Nanobody variants against a Sphingomonadaceae J domain-containing protein

A lysine on one of the target's helices stood out in this site, where a leucine, a tyrosine and an aspartate of the starting nanobody (VHH) converged on it. Around it lay leucines, further basic residues and a short glycine-rich loop. The target was a J domain-containing protein from Sphingomonadaceae. All structures and outcomes here were computed by a prediction model, not measured in a lab.

Target sequence: MIKLIFFGALLYALYYYGKRYIAVPGTMGKSEAAKLLGLSSDASSYAVIDAHRRLITKVHPDAGGSVELASRINQARDVMLRP

Starting design: QVQLVESGGGLVQAGGSLRLSCAASGNTYSILLMGWYRQTPGSQRELVATIDYADSNFAGNTNYVDSVKGRFTISGDNAKNTVYLQMSSLKPEDTAVYYCNLLKPDPGGSGYYDYWGQGTQVTVSS

This is the structural model for those sequences.
């Protein structure tokens, strides 16, 4: 009986915090990342790094972009570089 | 190649309103950012407002220069690749040529394309 209450509270906590975590940067797929960088999904690591370097300077808030757009472009690089 | 066509400029009395439109046509795959800049003779082109494009989602983050916050609103229609600038409470210092700008990644992965329209004149009389 006590174990069921404890288990229910744990599941609720995982659901509640998991909801917040899933809605944040870890959810970008490789197809979306490639589209954001203008690359194919099988682009080389060199191409990914080069595209990111050229693009990030234009999407930064100082250049008229935003912190969120810059963050998405950084995330796209990281997704494309995952083994 | 992308073409940008601005419309909606003109002459308006101080305190008045205008709505600018910018339609993008051509290769509009993967637009990242669209926005409005303005320029007076003898000055550099300055930022007015930008909006992020999110693929399957409603409008992304917006950014405004301080002098237009609360008076101008940028919005977009992702299905039409069109952005709008609603200008309200216009002042004589808002007089300028307004340029639409579009940023998209290079399909070959060499960086980005930065496209500009030909501009539309906005004149605010006192």

Numbering runs sequentially along each chain rather than by an antibody scheme, and residues belong to the binder unless marked as the target's. At the start, CDR3 lay across target L36, G38, R54, L55 and K58, the lysine above. CDR2 and nearby framework residues met target G64, S66, E68 and L69, while CDR1 reached target K35, L55, G65 and L69. Each variant was made from and compared with the working design, the best so far.

1. P105H+P107Y replaced two CDR3 prolines. P105 had rested against target L36 and G38, and P107 had grazed that glycine. The variant was predicted to be less able to bind, and the starting design stayed. The model could not place it reliably. Proline restricts the backbone, so losing both may have loosened the loop.

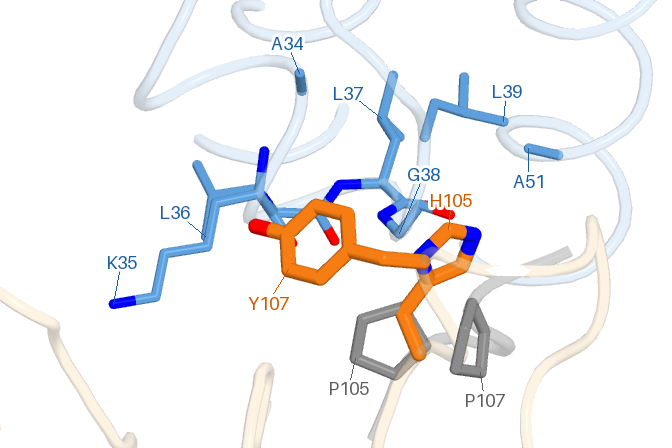
P105H+P107Y overlaid on the earlier pose near target L36 and G38, with old side chains gray, new ones orange and target residues blue. These views use one predicted model apiece and draw its polar contacts as dashes; some don't hold up in repeat predictions, and the text doesn't count them.

2. D52Q+P105F changed the CDR2 aspartate that hydrogen-bonded to target S66 and touched target L69, plus the proline beside target L36 and G38. The model said the pair weakened the interface, and it was dropped. No dependable pose emerged. The loss of P105 was again a suspect, though D52Q could have contributed.

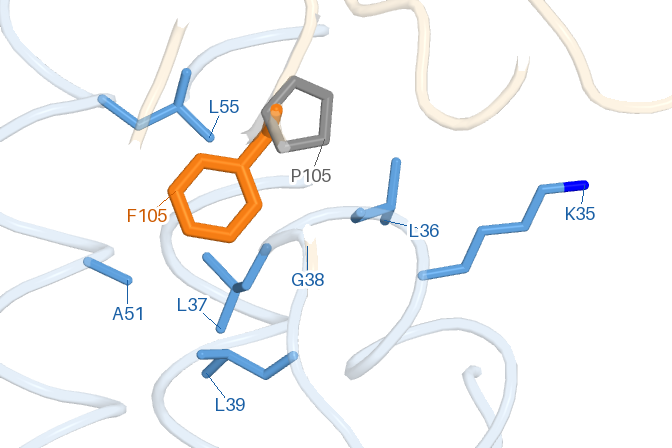
P105F overlaid on the earlier pose beside target L36, L37 and G38.

3. L32F+T50H altered L32, which leaned on target L55, and T50, which sat against target G64 and hydrogen-bonded to its backbone. The predicted binding verdict was unfavorable, and neither mutation was kept. The binder's placement became uncertain. Either ring may have been too bulky for a position so close to the target.

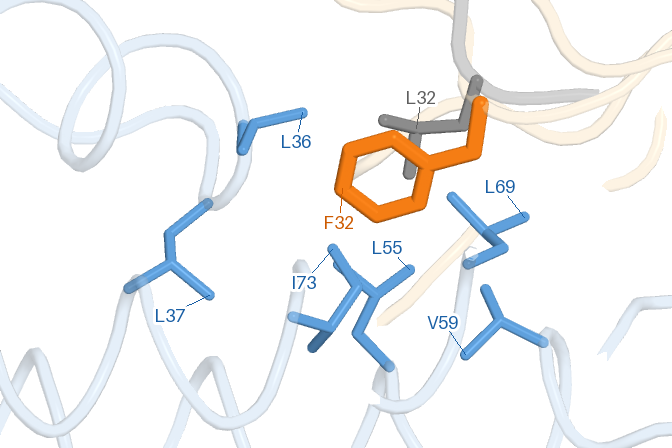
L32F overlaid on the earlier pose among target L36, L55 and L69.

4. Y29D+P105L removed the tyrosine lying against target K35 and the proline at target L36 and G38. For this binder, the pair was predicted to hinder binding and was discarded. With no reliable pose, there was no evidence that D29 paired with the lysine. A charge may have been a poor substitute for the ring's broad surface.

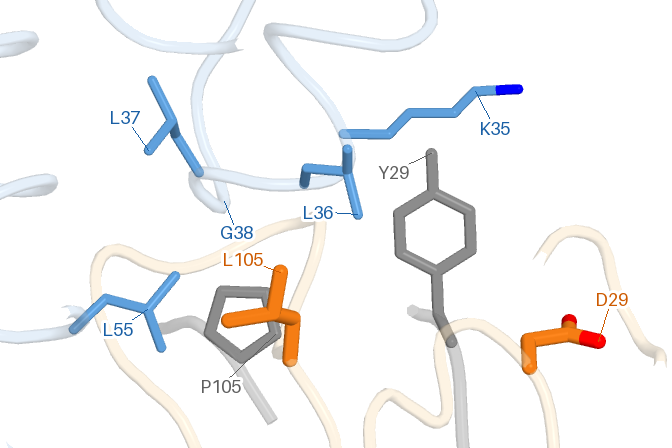
Y29D+P105L with target K35, L36 and G38.

5. S30T+D106N made conservative changes to residues that only brushed target K35 and G38, respectively. The variant was expected to be about as able to bind as before, so the working design stood. T30 grazed target L36, N106 still skimmed target G38, and the S110 backbone lost its hydrogen bond to target R54. These peripheral contacts probably contributed little.

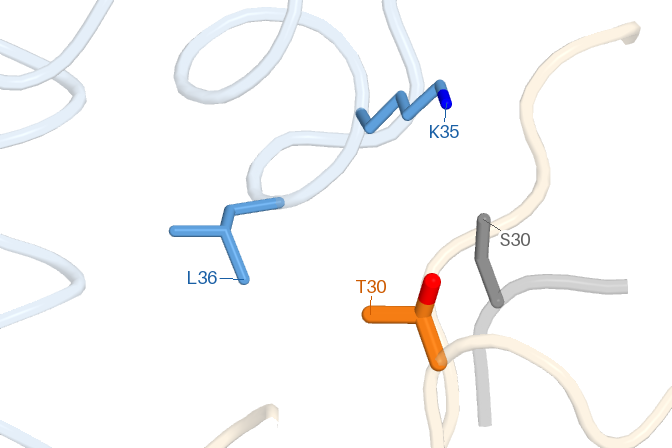
S30T beside target K35 and L36.

6. L32F+L103D+P107Y+Y112Q mostly changed residues facing one helix. L32 had touched target L55, L103 target K58, and Y112 both of those and target R54, while P107 grazed target G38. The model said the set weakened the interface, and it was dropped. No clear pose remained. Polar replacements may have stripped useful nonpolar cover from the helix, although no mutation was isolated.

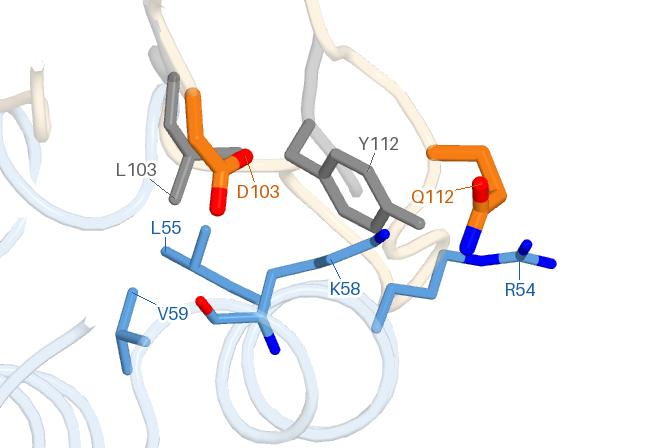
L103D+Y112Q overlaid on the earlier pose along target R54, L55 and K58.

7. S30G+L32I+P105A+G108L altered a faint contact with target K35, the leucine against target L55, the proline at target L36 and G38, and a glycine with no regular partner. The computed verdict on binding was unfavorable, leaving the working design unchanged. The complex was too uncertain to interpret, but L32 and P105 had both been replaced in earlier setbacks.

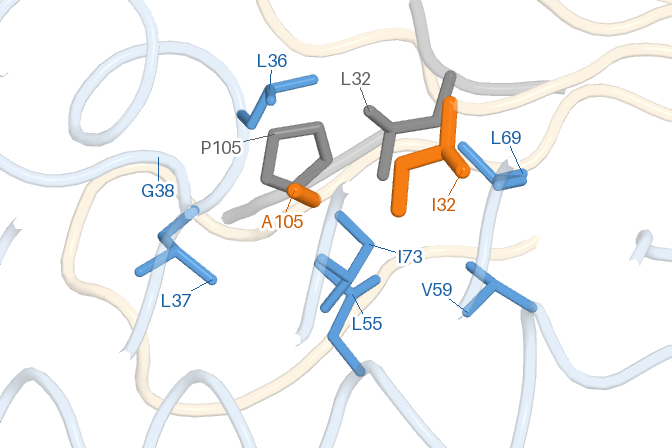
L32I+P105A overlaid on the earlier pose near target L36, G38 and L55.

8. S30Y+D52H+S110A+Y112E spanned all three CDRs. S30 had grazed target K35, D52 had engaged target S66 and L69, the S110 backbone had bonded to target R54, and Y112 had covered target R54, L55 and K58. The set was predicted to be roughly binding-neutral and was not adopted. In a shifted pose, Y30 lay against target K35, H52 kept only target L69, and A110 and E112 lacked lasting contacts. L32 gained target L69, Y113 gained target R54, and N63 hydrogen-bonded to the target G64 backbone, which plausibly offset the losses.

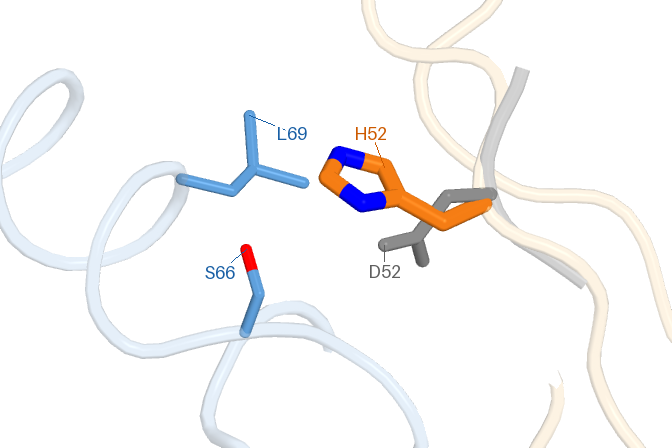
D52H near target S66 and L69, with the old binder overlaid on the new pose.

9. L33H+D52L+D55W+D114R replaced the leucine against target G65 and L69, the aspartate bonded to target S66, the unengaged D55, and the salt-bridge partner of target K58. The variant was predicted to be less able to bind and was set aside. It had no trustworthy pose. Arginine near the lysine and a polar ring at position 33 were both plausible liabilities.

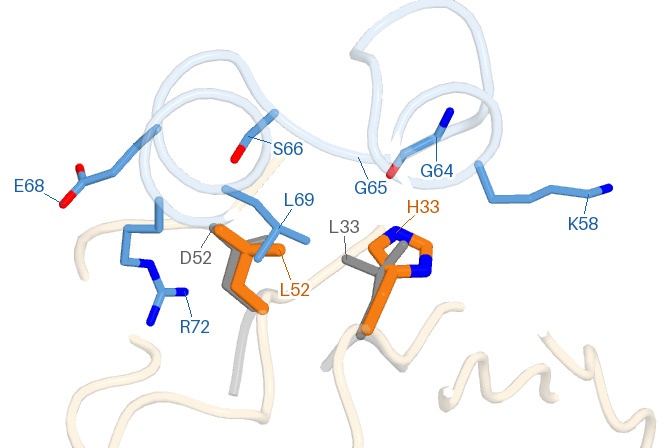
L33H+D52L overlaid on the earlier pose by target G65, S66 and L69.

10. L33I+F58H changed the leucine touching target G65 and L69 and a CDR2 phenylalanine without a consistent partner. The model said the pair strengthened the interface, and it became the working design. I33 kept the old contacts and added target V59 and G64, while framework N61 gained a hydrogen bond to target S66. Isoleucine's branching may have suited the loop in this design. H58 made no lasting contact, but an indirect contribution could not be excluded.

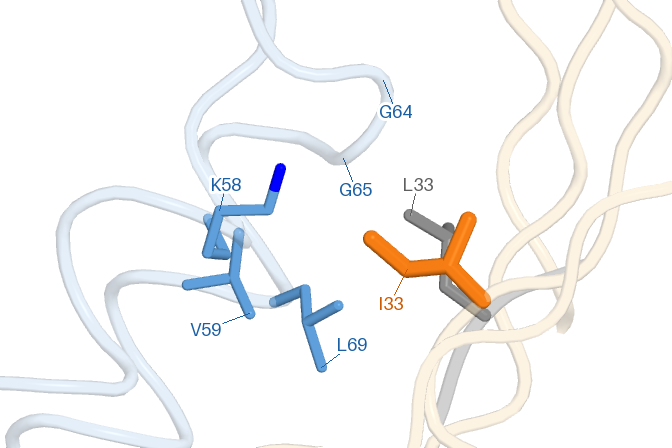
L33I among target V59, G64, G65 and L69.

11. D55S+D114Y removed two aspartates. D55 had no regular partner, and D114 by now only brushed target K58. The predicted binding verdict was unfavorable, so the L33I+F58H design stayed. The model settled on no pose, and the meager contacts of the old residues did not explain the result.

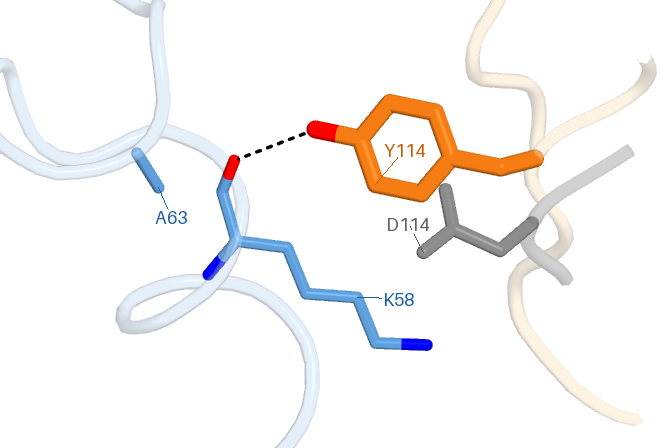
D114Y near target K58 and A63.

12. S30Y+L32I+D52E+G109S changed S30, now resting on target K35, L32 at target L55, and D52 at target S66 and L69. G109 had skimmed target G38, L39 and A51. For this binder, the combination was expected to hinder binding and was dropped. Its placement was unreliable. Reshaping L32 or lengthening the hydrogen-bonding aspartate may have spoiled the fit.

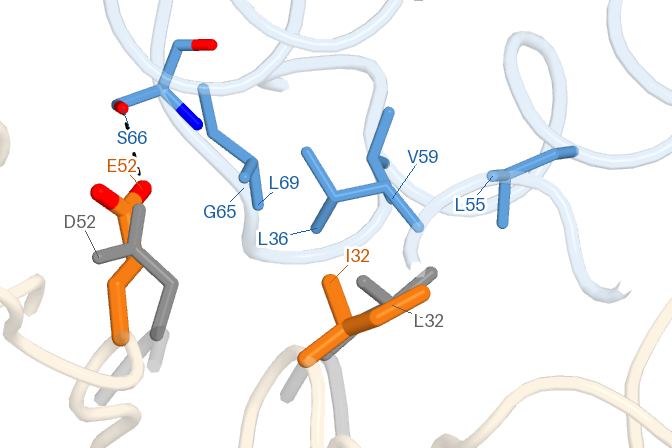
L32I+D52E with target L55, S66 and L69.

13. Y29E+I33T+P107L+G111D replaced the tyrosine on target K35 and the isoleucine among target V59, G64, G65 and L69. P107 had lightly touched target G38, and G111 target R54 and L55. The variant was predicted to be far less able to bind and was discarded. No credible pose was found. Polar side chains at positions 29 and 33 probably gave up useful hydrophobic contact.

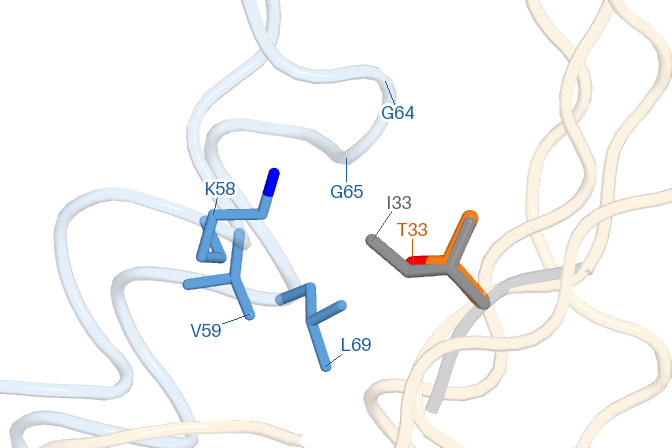
I33T overlaid on the earlier pose near target V59, G65 and L69.

14. I33K+D55S+H58Y+L103R put positive charges in place of I33, which met target V59, G64, G65 and L69, and L103, which lay along target K58. D55 and H58 had no stable contacts. The model said the set greatly weakened the interface, and nothing was kept. The binder could not be placed with confidence. Burying a lysine and bringing arginine up to target K58 were both likely costs.

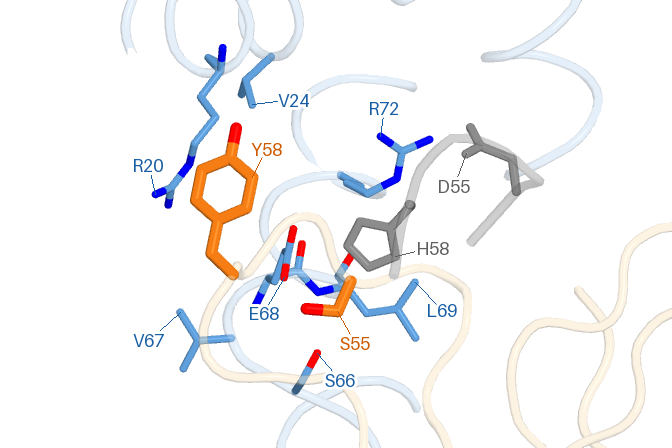
D55S+H58Y overlaid on the earlier pose near target E68, L69 and R72.

15. S30G+I33L+Y112E+D114Y changed S30 on target K35, I33 among target V59, G64, G65 and L69, Y112 on target R54 and K58, and D114 at the fringe of that lysine. The computed binding verdict was favorable, and this became the working design. G30 only grazed target K35, and L33 returned to target G65 and L69. Y114 lay against target K58, which E112 merely brushed. The unchanged Y113 gained target R54 and L55, and L32 gained target L36. The adjacent tyrosines may have covered the helix better, since lysine and arginine offer long hydrocarbon stems as well as charge. Context evidently mattered, as Y112E and D114Y had each appeared earlier without a gain.

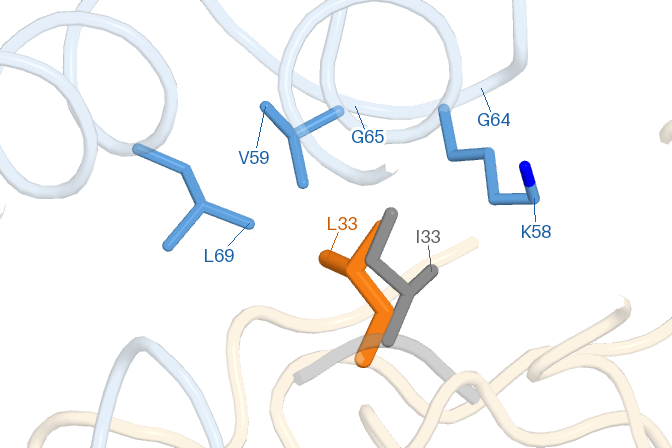
I33L among target V59, G64, G65 and L69.

16. L33Y+T50N+D52I+Y113H altered L33 at target G65 and L69, T50 at the target G64 backbone, D52 against target L69, and Y113 across target R54, L55 and K58. The set was predicted to hinder binding severely and was dropped. No reliable pose survived, perhaps because the contacts with the loop and the basic helix were disturbed together.

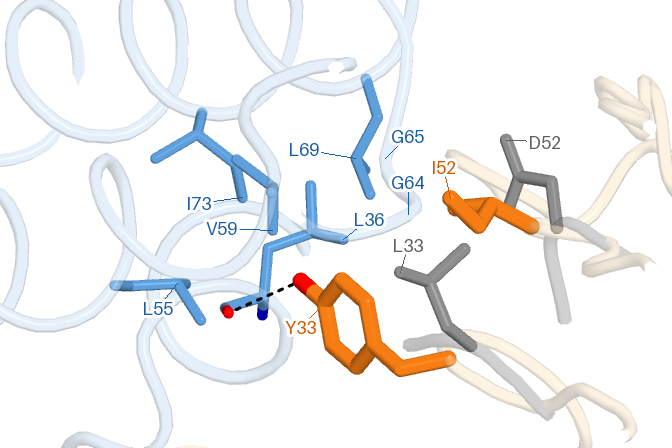
L33Y+D52I beside target G64, G65 and L69.

17. H58Y+S110G+E112Y+Y114D changed the unengaged H58 and S110 and restored the starting residues in place of E112, which brushed target K58, and Y114, which lay against it. The variant was expected to be much less able to bind and was not kept. The binder shifted. Y112 regained target R54, L55 and K58, G110 grazed target D50 and R54, and Y58 and D114 found no lasting partner. The A54 backbone bonded to target R72, but L32 lost target L36, L33 lost target L69, and Y113 lost target R54. The lost packing seemingly outweighed the gains, and the original salt bridge did not return.

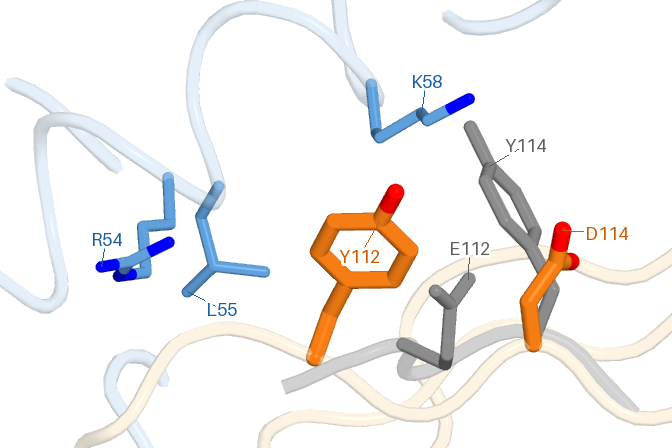
E112Y+Y114D along target R54, L55 and K58, with the old binder overlaid on the new pose.

18. A54V+D55Y+S56D+G109P changed A54, which skimmed target L36, L69 and R72, D55, which grazed that arginine, and two residues without regular partners. The model said the set strengthened the interface, and it became the working design. V54 nestled against target E68, L69 and R72, Y55 lay on the arginine, and D56 formed a salt bridge with target K35. P109 made no stable contact, though P105 gained target L36 and D106 gained target G38. CDR2 probably filled underused space at the rim, and proline may have steadied CDR3, but the contributions could not be separated.

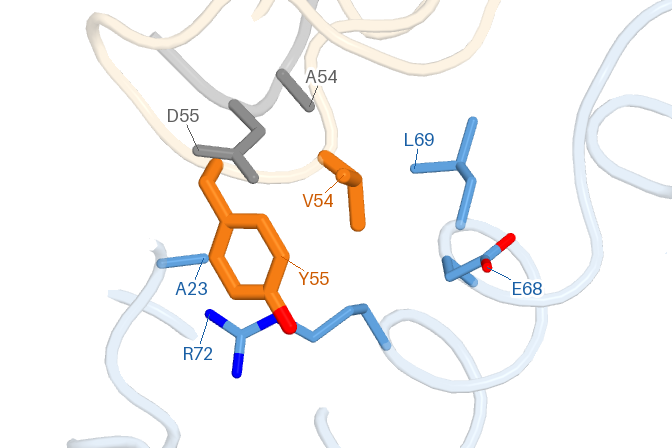
A54V+D55Y by target E68, L69 and R72, with the old binder overlaid on the new pose.

19. L32Y+T50F+P105V+Y113P replaced L32 on target L69, T50 at the target G64 backbone, P105 among target L36, L37, G38 and L55, and Y113 across target R54, L55 and K58. The predicted binding verdict was strongly unfavorable, and the working design stood. The model found no dependable placement. The new aromatic rings may have crowded the interface while CDR3 lost much of its packing.

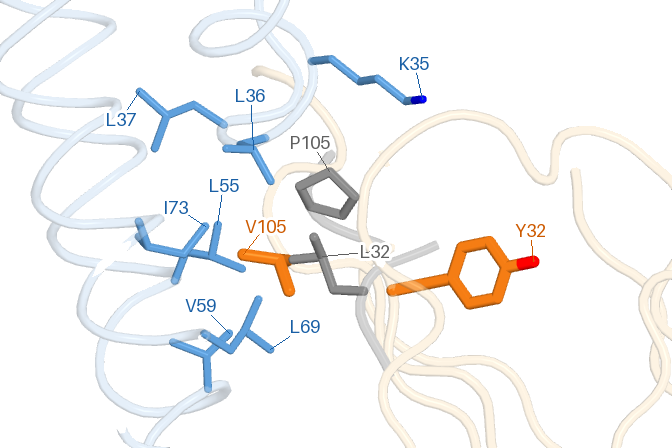
L32Y+P105V overlaid on the earlier pose among target L36, L37, L55 and L69.

The best design overall was variant 18, with a confidently modelled interface and far better predicted binding than the start. It carried S30G+A54V+D55Y+S56D+F58H+G109P+Y112E+D114Y, position 33 having returned to leucine.

Final design: QVQLVESGGGLVQAGGSLRLSCAASGNTYGILLMGWYRQTPGSQRELVATIDYVYDNHAGNTNYVDSVKGRFTISGDNAKNTVYLQMSSLKPEDTAVYYCNLLKPDPGPSGEYYYWGQGTQVTVSS

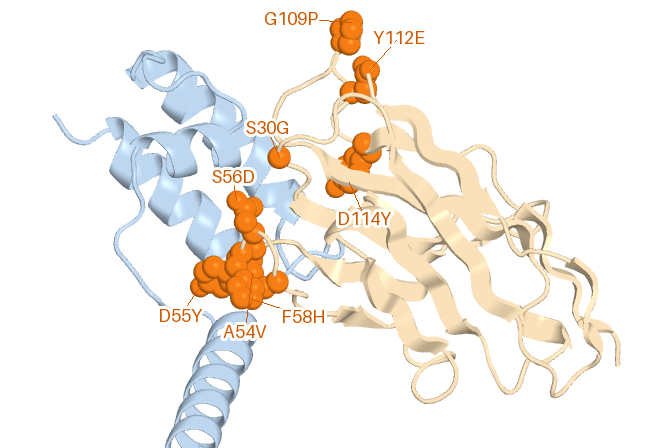
The whole final complex, with the target pale blue, the binder pale orange and side chains that differ from the start as orange spheres.

The predictions favored a compact nonpolar center: leucine at 32 against target L69, leucine or isoleucine at 33 beside the glycine-rich loop, and proline at 105 among target L36, L37, G38 and L55. Small polar side chains suited that loop, with T50 and N63 bonding to its backbone and D52 and N61 to target S66. On the basic helix, the favored design covered target R54, L55 and K58 with L103, Y113 and Y114 and did without the starting salt bridge. At the rim, it set valine at 54 and tyrosine at 55 against target R72, and met target K35 with tyrosine at 29 and aspartate at 56.

The predictions disfavored every variant that replaced Y29, L32, T50, P105, P107 or Y113, put a charge at 103, or put a polar or aromatic residue at 33. Because mutations always came in groups, these were patterns rather than proof about any one position. Overall, the model favored keeping the aliphatic center and the hydrogen bonds to the loop, while adding contact around them.